Student: How does an antibody grip a site that mixes acidic and basic side chains with aromatic ones, spread over strands and loops? The target is a bacterial DUF861 domain-containing protein.

Its sequence: MSASIVRLDGEVEADTSEPAGDRLIAGHPRMEVRNYFADGTQQFFAGRWSATRGKWRIRYTENELCVMTAGRVVLESTTGQRCTFGPGDAFVVPAGFVGTWEVIEDCAKIYAIFESKD

The starting antibody Fv: VH: EVQLVESGGGLVKPGGSLRLSCAASGFTFSDHSMHWVRQTPEKRLEWVATINKDGSRTYFPDSVKGRFTISRDNAKNSLYLQMNSLRAEDTAVYYCAREGVIDNGDWLFALDVWGQGTTVTVSS VL: DIVMTQTPLSLSVTPGQPASISCKSSQRLFLSYGDSFLNWYLQKPGQSPQLLIYFISDRFSGVPDRFSGSGSGTDFTLKISRVEAEDVGVYYCMQNNKYPDTFGGGTKVEIK

The two are predicted to dock like this:
Amino acid sequence: MSASIVRLDGEVEADTSEPAGDRLIAGHPRMEVRNYFADGTQQFFAGRWSATRGKWRIRYTENELCVMTAGRVVLESTTGQRCTFGPGDAFVVPAGFVGTWEVIEDCAKIYAIFESKD
Amino acid sequence: EVQLVESGGGLVKPGGSLRLSCAASGFTFSDHSMHWVRQTPEKRLEWVATINKDGSRTYFPDSVKGRFTISRDNAKNSLYLQMNSLRAEDTAVYYCAREGVIDNGDWLFALDVWGQGTTVTVSS
Amino acid sequence: DIVMTQTPLSLSVTPGQPASISCKSSQRLFLSYGDSFLNWYLQKPGQSPQLLIYFISDRFSGVPDRFSGSGSGTDFTLKISRVEAEDVGVYYCMQNNKYPDTFGGGTKVEIK
Repeated sequence: MSASIVRLDGEVEADTSEPAGDRLIAGHPRMEVRNYFADGTQQFFAGRWSATRGKWRIRYTENELCVMTAGRVVLESTTGQRCTFGPGDAFVVPAGFVGTWEVIEDCAKIYAIFESKD
Repeated sequence: EVQLVESGGGLVKPGGSLRLSCAASGFTFSDHSMHWVRQTPEKRLEWVATINKDGSRTYFPDSVKGRFTISRDNAKNSLYLQMNSLRAEDTAVYYCAREGVIDNGDWLFALDVWGQGTTVTVSS
Repeated sequence: DIVMTQTPLSLSVTPGQPASISCKSSQRLFLSYGDSFLNWYLQKPGQSPQLLIYFISDRFSGVPDRFSGSGSGTDFTLKISRVEAEDVGVYYCMQNNKYPDTFGGGTKVEIK
């Protein structure tokens, strides 16, 4: 059977969450994830994410392409790199990134994720 | 020698209160977020409370939120857990635990030092 | 709350043989949250828990290299390549990616 094109819209149950308290720096951010696609090896994912204002510590084990569709966020590495992104901006958070994710204005993004199993 | 020593456990009736203490030594206490984790009689581990380095932010699961308060006194190298409105399901060994750092200064996000625990029994 | 399910509940292992412990989360841990917060603890008989593995696969200081962690998404594994008598105890996985922090139910490892 040939694979079908998957739209990143329609009804998918949202996973809702908050960062664990020991990762939280500021605010009370709340997040929603709708993952529309996962490949057969469970290494590639695509979907939509949103979050309310707050700041928390992050470390990535995955490469993530982010395309912001709303709001404003600041990512800052532990080595001092600091980037601000708004609607229409595209960026990659690479595996091994350590720092913070701050939501300045309630935000949303489309994502694509690759996580190597090795 | 890094050490955490809990005290203040005991037998208490439902609805009662108890205050646990944790004395820290052998490290710079104010450099670490601190946690309370409990172990039920069934040997399940449950996170109970977190307090950041300067005590300005505290976190609790819904099961204890509003009943428990975590605090610290960095001048005395001490961590505290005030437990109010105790219930039978709060019966557990309560551990004080330190959130660690790794040698290169990156965040560990794990509990690298645990105390011996203090036992709280809530029973009529 | 994220439920962390460990299997098996207990293992009885001949010394020198491998052991493998599974930890599965009820939700994917690693979607746009600042991932890698899956830890393993060992509680030896009569002792407090001790950290073995953090960030899925990184060994804590002093932990022998016979211990290894792996996994992603919802599926995580702790392996002991050759079980020794000092490895007896209860092993717990723990996630602190999503509020609230949660532990697995534990896996008891015994020597037979």

Tutor: It has to cover greasy surfaces while giving buried polar groups partners. Every structure and outcome here is computed, not measured. H: and L: mark the antibody's heavy and light chains, target residues have no prefix, and numbering runs sequentially along each chain. Each step builds on the best design so far, the reference, and is compared with it.

Student: L:Tyr33, in CDR-L1, hydrogen-bonds to Ser17 and lies against Met31 and Val33. What is the verdict on L:Y33Q: tighter, looser or the same?

Tutor: Tighter, by prediction, so it joins the reference. The glutamine nestles among Trp49, Trp56 and Trp101, hydrogen-bonding to Trp56. A slimmer side chain with a polar tip probably suits this aromatic pocket.

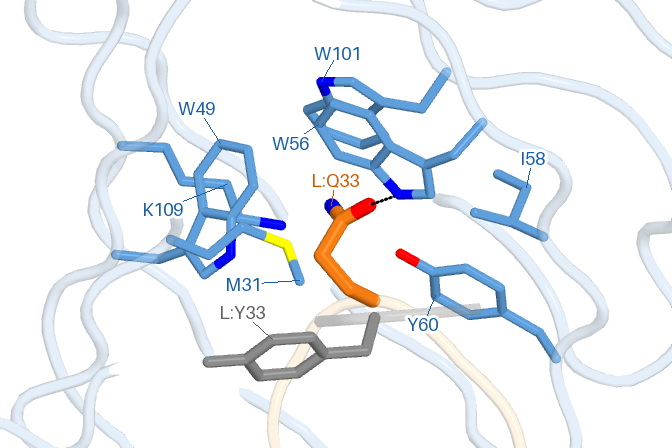
L:Y33Q near Trp49, Trp56 and Trp101, with the old side chain gray, the new one orange and target residues blue. Only one of the repeated predictions is pictured each time, with dashes for its possible hydrogen bonds; the description keeps to bonds found in a majority of the models.

Student: L:Gly34 skims Arg59 through Glu62, and L:Asp101, in CDR-L3, grazes Ala20. How would you characterise L:G34R with L:D101E?

Tutor: Unfavourable: predicted binding suffers. L:Arg34 makes a backbone hydrogen bond with Tyr60, while L:Glu101 reaches Ala20 but approaches Asp22. Charge repulsion or the loss of glycine could be responsible.

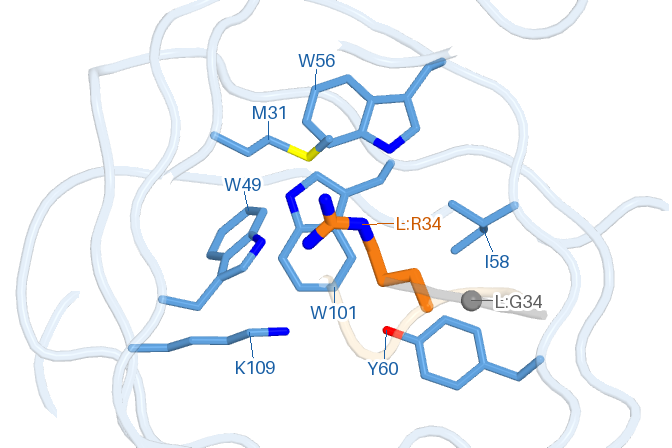
L:G34R with Trp49, Trp56 and Tyr60.

Student: L:Asp101 still only grazes Ala20, then. Rate L:D101Y: helps, hurts or neutral?

Tutor: It helps greatly in the prediction and is carried forward. The ring rests on Ala20, and the tyrosine hydrogen-bonds to the Gly21 backbone. The heavy chain also gains contacts with Gly21 and Asp22. Replacing an acid with a neutral ring likely lets this acidic loop settle closer.

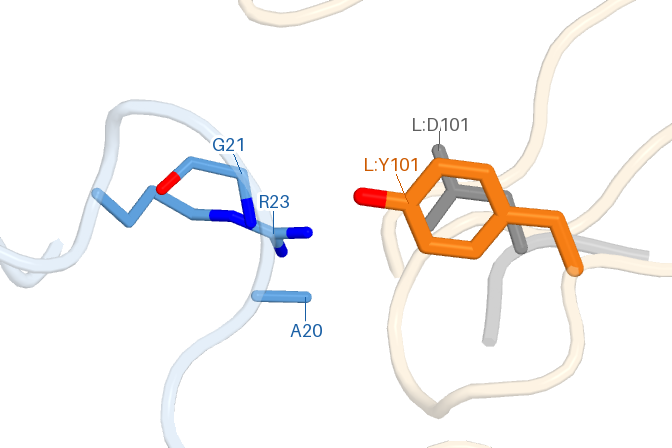
L:D101Y with Ala20, Gly21 and Arg23.

Student: The backbone of L:Asn96 hydrogen-bonds to Arg23. With L:N96F, is binding tightened or loosened?

Tutor: Loosened, by the look of the model. That bond survives, but the newly gained heavy-chain contacts disappear. The replacement may disturb how the target loop sits.

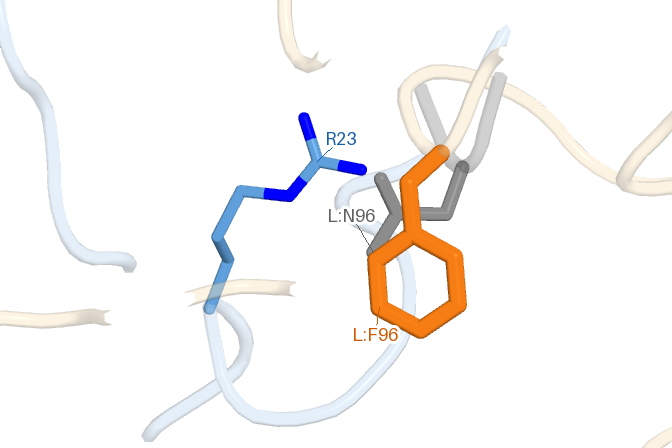
L:N96F beside Arg23.

Student: L:Phe55 leans on Arg59, and L:Gly34 skims the same stretch. Your verdict on L:G34A with L:F55T?

Tutor: Much looser, as computed. Neither new residue makes more than glancing contact. Removing a ring from Arg59 plausibly costs packing, though the alanine may share the blame.

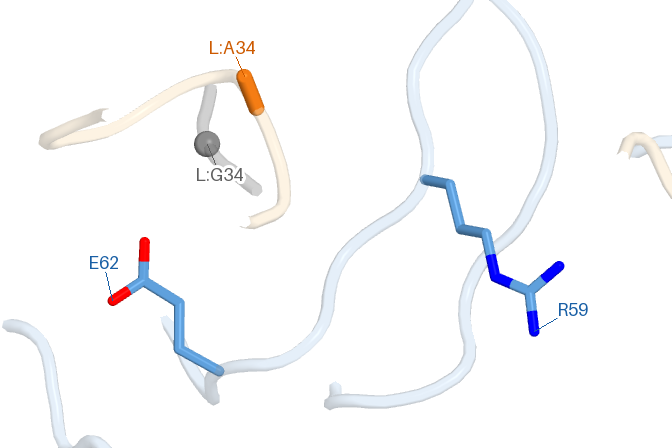
L:G34A with Arg59 and Glu62.

Student: L:Arg28 touches Phe45 and forms a salt bridge with Glu115, while L:Tyr99 covers Ala20 and bonds to the Gly21 backbone. Characterise L:R28N with L:Y99A.

Tutor: Strongly unfavourable for predicted binding. L:Asn28 keeps Phe45 without the bridge, and L:Ala99 has no lasting contact. Weakening two separate holds probably explains the drop, but their shares are unknown.

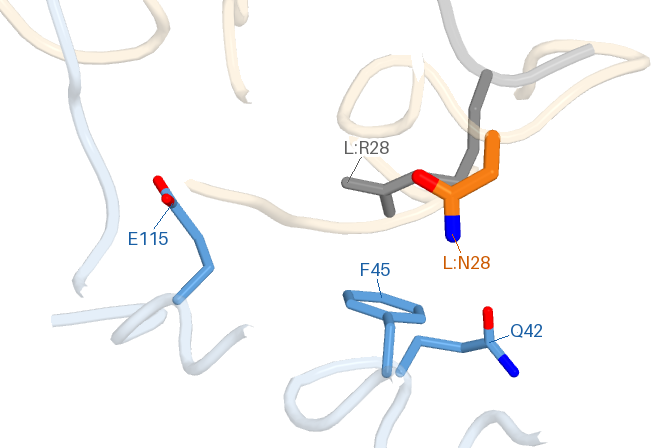
L:R28N with Gln42, Phe45 and Glu115.

Student: L:Phe37 presses against Arg23. How do you rate L:F37V?

Tutor: It hurts, the prediction says. Valine scarcely reaches Arg23, which suggests that the arginine needs a broad ring to lie against.

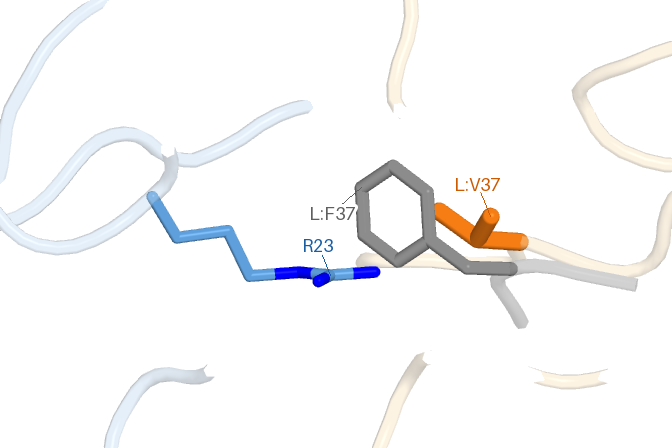
L:F37V beside Arg23.

Student: L:Gln27 brushes Asp15, and L:Arg28 holds Phe45 and Glu115. Do L:Q27H and L:R28W together tighten or loosen binding?

Tutor: They loosen it, going by the model. Histidine hydrogen-bonds to Asp15, and tryptophan covers Asn35, Ala38 and Phe45. But the salt bridge goes, and L:Leu31 loses Asn35, Phe45 and Ile113. The large ring may displace a useful neighbour.

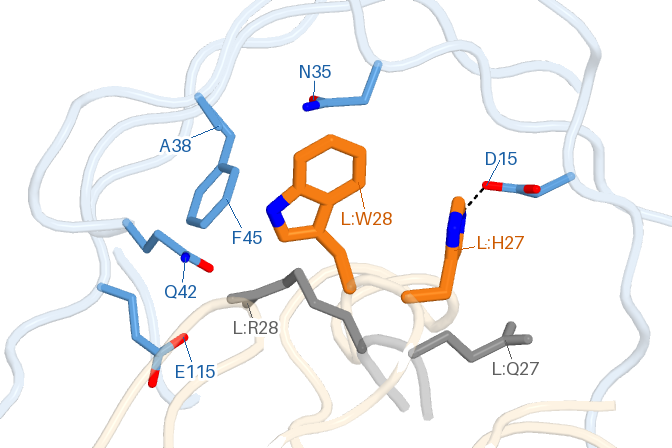
L:R28W and L:Q27H with Asp15, Asn35, Ala38 and Phe45.

Student: Back to L:Gly34, lightly touching Arg59 through Glu62. Tighter, looser or the same with L:G34N alone?

Tutor: Looser, by prediction. Asparagine merely brushes Ser17 and Met31. Glycine may permit a backbone shape that other residues resist, which would also fit the arginine and alanine results.

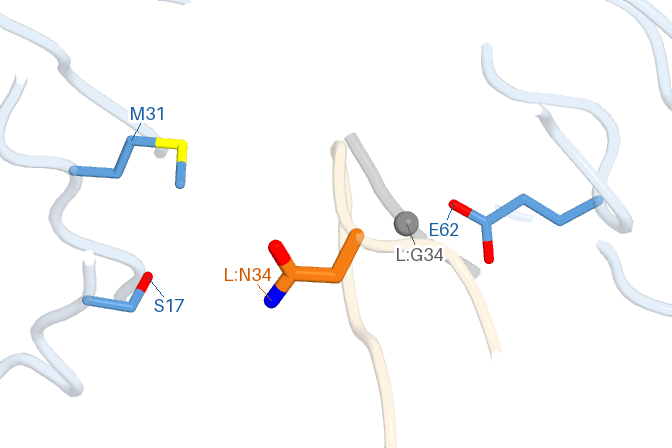
L:G34N with Ser17, Met31 and Glu62.

Student: H:Arg57, in CDR-H2, rests on Leu24 and bonds to the Gly27 backbone. What is the effect of H:R57H?

Tutor: Neutral: predicted binding is about unaltered, and the reference stays. Histidine keeps Leu24 and hydrogen-bonds to His28 instead, apparently an even trade.

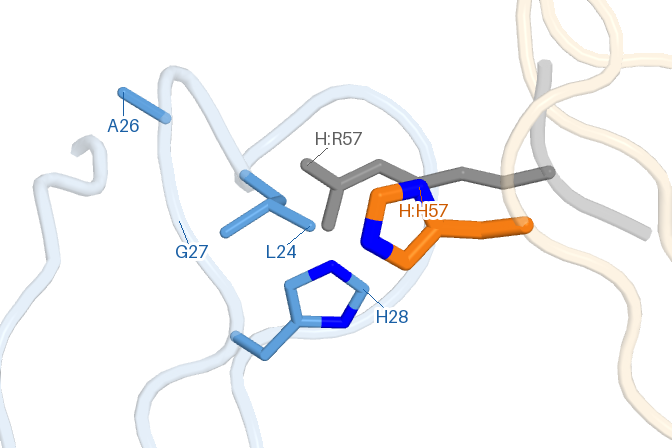
H:R57H with Leu24, Gly27 and His28.

Student: L:Ser32 hydrogen-bonds to Glu62, Glu64 and Lys109 and touches Tyr111, while L:Asp35 meets Thr61. Rate L:S32L with L:D35M.

Tutor: The pair hurts modelled binding. Leucine contacts Val33, Trp49, Tyr111 and Ile113, and methionine finds Trp56. That greasy contact probably cannot repay stripping charged groups of their hydrogen-bond partner, though neither edit is isolated.

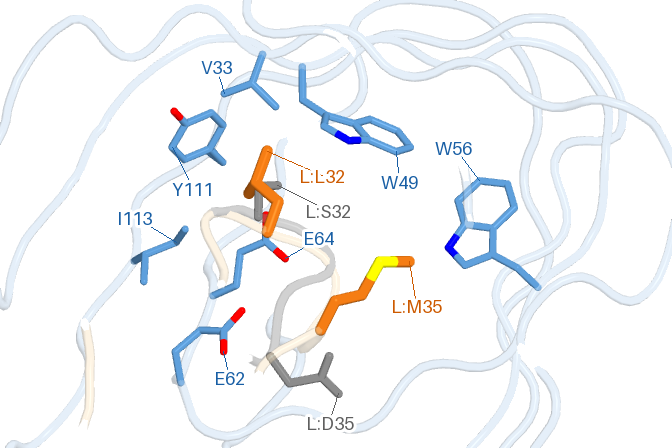
L:S32L and L:D35M with Trp49, Trp56, Glu64 and Tyr111.

Student: H:Asp106, in CDR-H3, hardly reaches Arg59, and L:Phe37 lies against Arg23. With H:D106N and L:F37Y, is binding tightened or loosened?

Tutor: Tightened, the model suggests, and both enter the reference. Each new residue touches what its predecessor does, so the contacts neither explain the gain nor say which edit earns it.

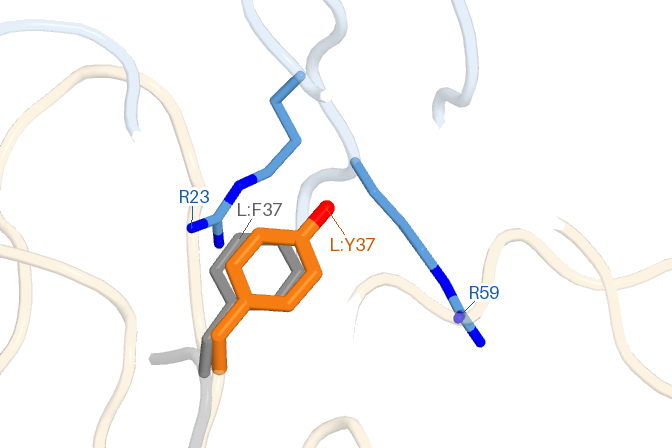
L:F37Y with Arg23 and Arg59.

Student: L:Asp58 forms a salt bridge with Arg59, and L:Asn96 has its backbone bond to Arg23. Give a verdict on L:D58Y with L:N96D.

Tutor: Looser, as predicted. Tyrosine swaps the bridge for packing and a hydrogen bond, while L:Asp96 gains a bridge to Arg23. Heavy-chain contacts with Gly21 and Asp22 vanish, as with L:N96F, so an unsettled loop may add to the cost of leaving Arg59 without its acid.

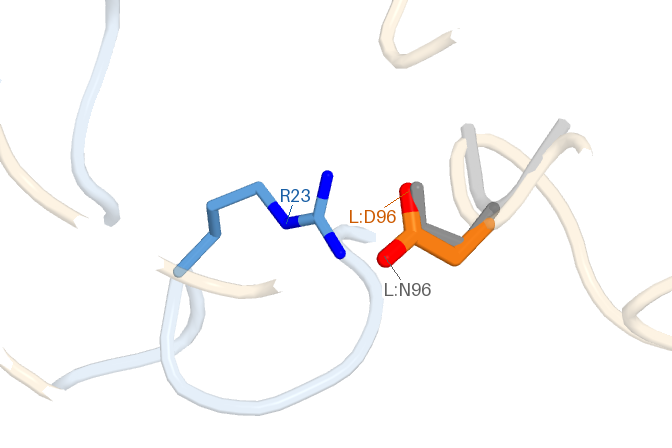
L:N96D beside Arg23.

Student: L:Tyr101 sits on Ala20 and bonds to the Gly21 backbone. Characterise L:Y101R.

Tutor: Very unfavourable: predicted binding suffers badly. Arginine only grazes those residues. Avoiding a negative charge here seems insufficient, so the tyrosine's shape and hydrogen bond likely matter.

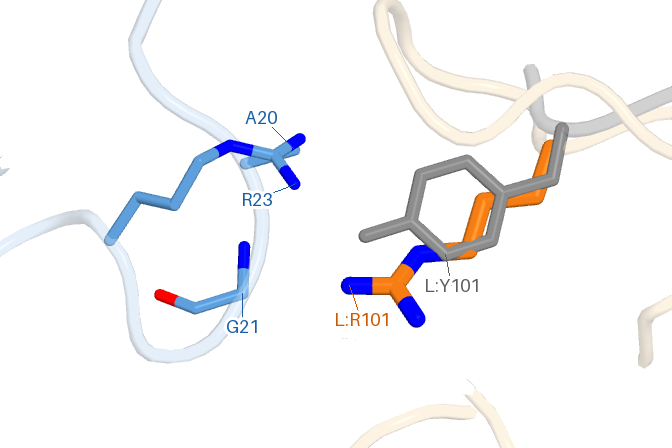
L:Y101R with Ala20, Gly21 and Arg23.

Student: L:Arg28 still engages Phe45 and Glu115. Does L:R28F help, hurt or neither?

Tutor: Neither, by prediction, so arginine stays. Phenylalanine meets Ala38, Gln42 and Phe45, and L:Phe30 gains packing. This perhaps offsets losing the salt bridge and the bonds from L:Ser32 to Glu64 and Lys109.

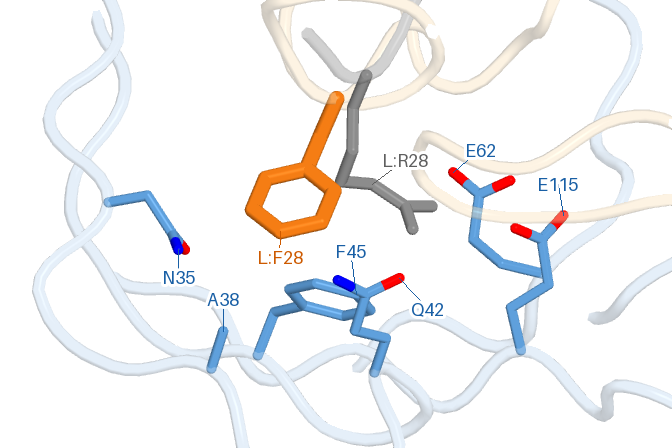
L:R28F with Ala38, Gln42, Phe45 and Glu115.

Student: H:Arg57 still contacts Leu24 and Gly27. Is binding tightened or loosened by H:R57D?

Tutor: Seemingly neither, in the model, and the reference stands. Aspartate gives up both contacts and hydrogen-bonds to His28. Tolerating a charge reversal suggests that this position contributes little.

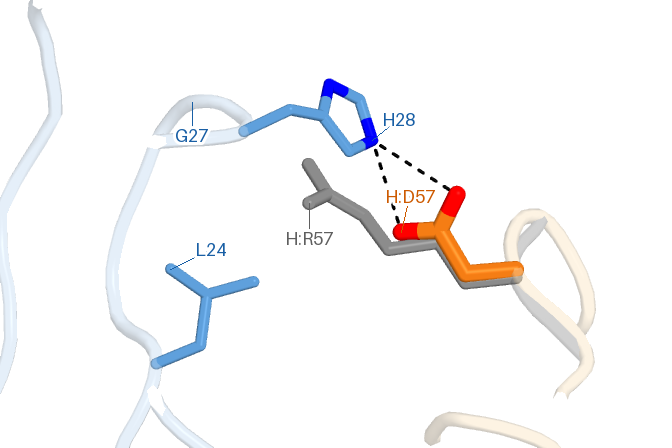
H:R57D with Leu24, Gly27 and His28.

Student: Which design comes out best overall?

Tutor: The one carrying L:Y33Q, L:D101Y, H:D106N and L:F37Y. It is predicted to bind far better than the start, with a confidently modelled interface.

Its sequence: VH: EVQLVESGGGLVKPGGSLRLSCAASGFTFSDHSMHWVRQTPEKRLEWVATINKDGSRTYFPDSVKGRFTISRDNAKNSLYLQMNSLRAEDTAVYYCAREGVIDNGNWLFALDVWGQGTTVTVSS VL: DIVMTQTPLSLSVTPGQPASISCKSSQRLFLSQGDSYLNWYLQKPGQSPQLLIYFISDRFSGVPDRFSGSGSGTDFTLKISRVEAEDVGVYYCMQNNKYPYTFGGGTKVEIK

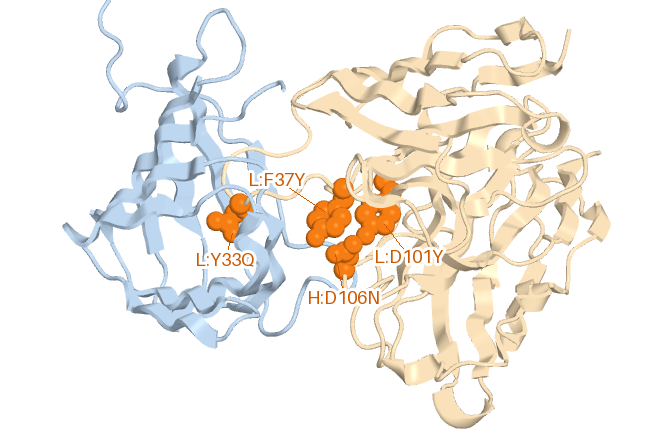
The whole final complex, with the target pale blue, the binder pale orange and side chains that differ from the start as orange spheres.

Student: So what does this target want from a binder?

Tutor: The predictions favour aromatic rings around the loop from Ala20 to Arg23: tyrosine at L:101 most clearly, probably tyrosine at L:99, and a ring at L:37. H:Phe109 and H:Trp107 add packing on that loop and nearby strands, though neither is varied. In CDR-L1, they favour glutamine at L:33 for the tryptophan pocket and glycine at L:34, probably supported by greasy L:Leu31 and small, polar L:Ser32. They also favour keeping L:Asn96 and, less certainly, an acid at L:58 facing Arg59.

H:57 accepts quite different side chains, and L:28 takes arginine or phenylalanine. The predictions discourage charge at L:101, shrinking the contact rings, and adding bulk that wins new contacts at the expense of neighbouring ones.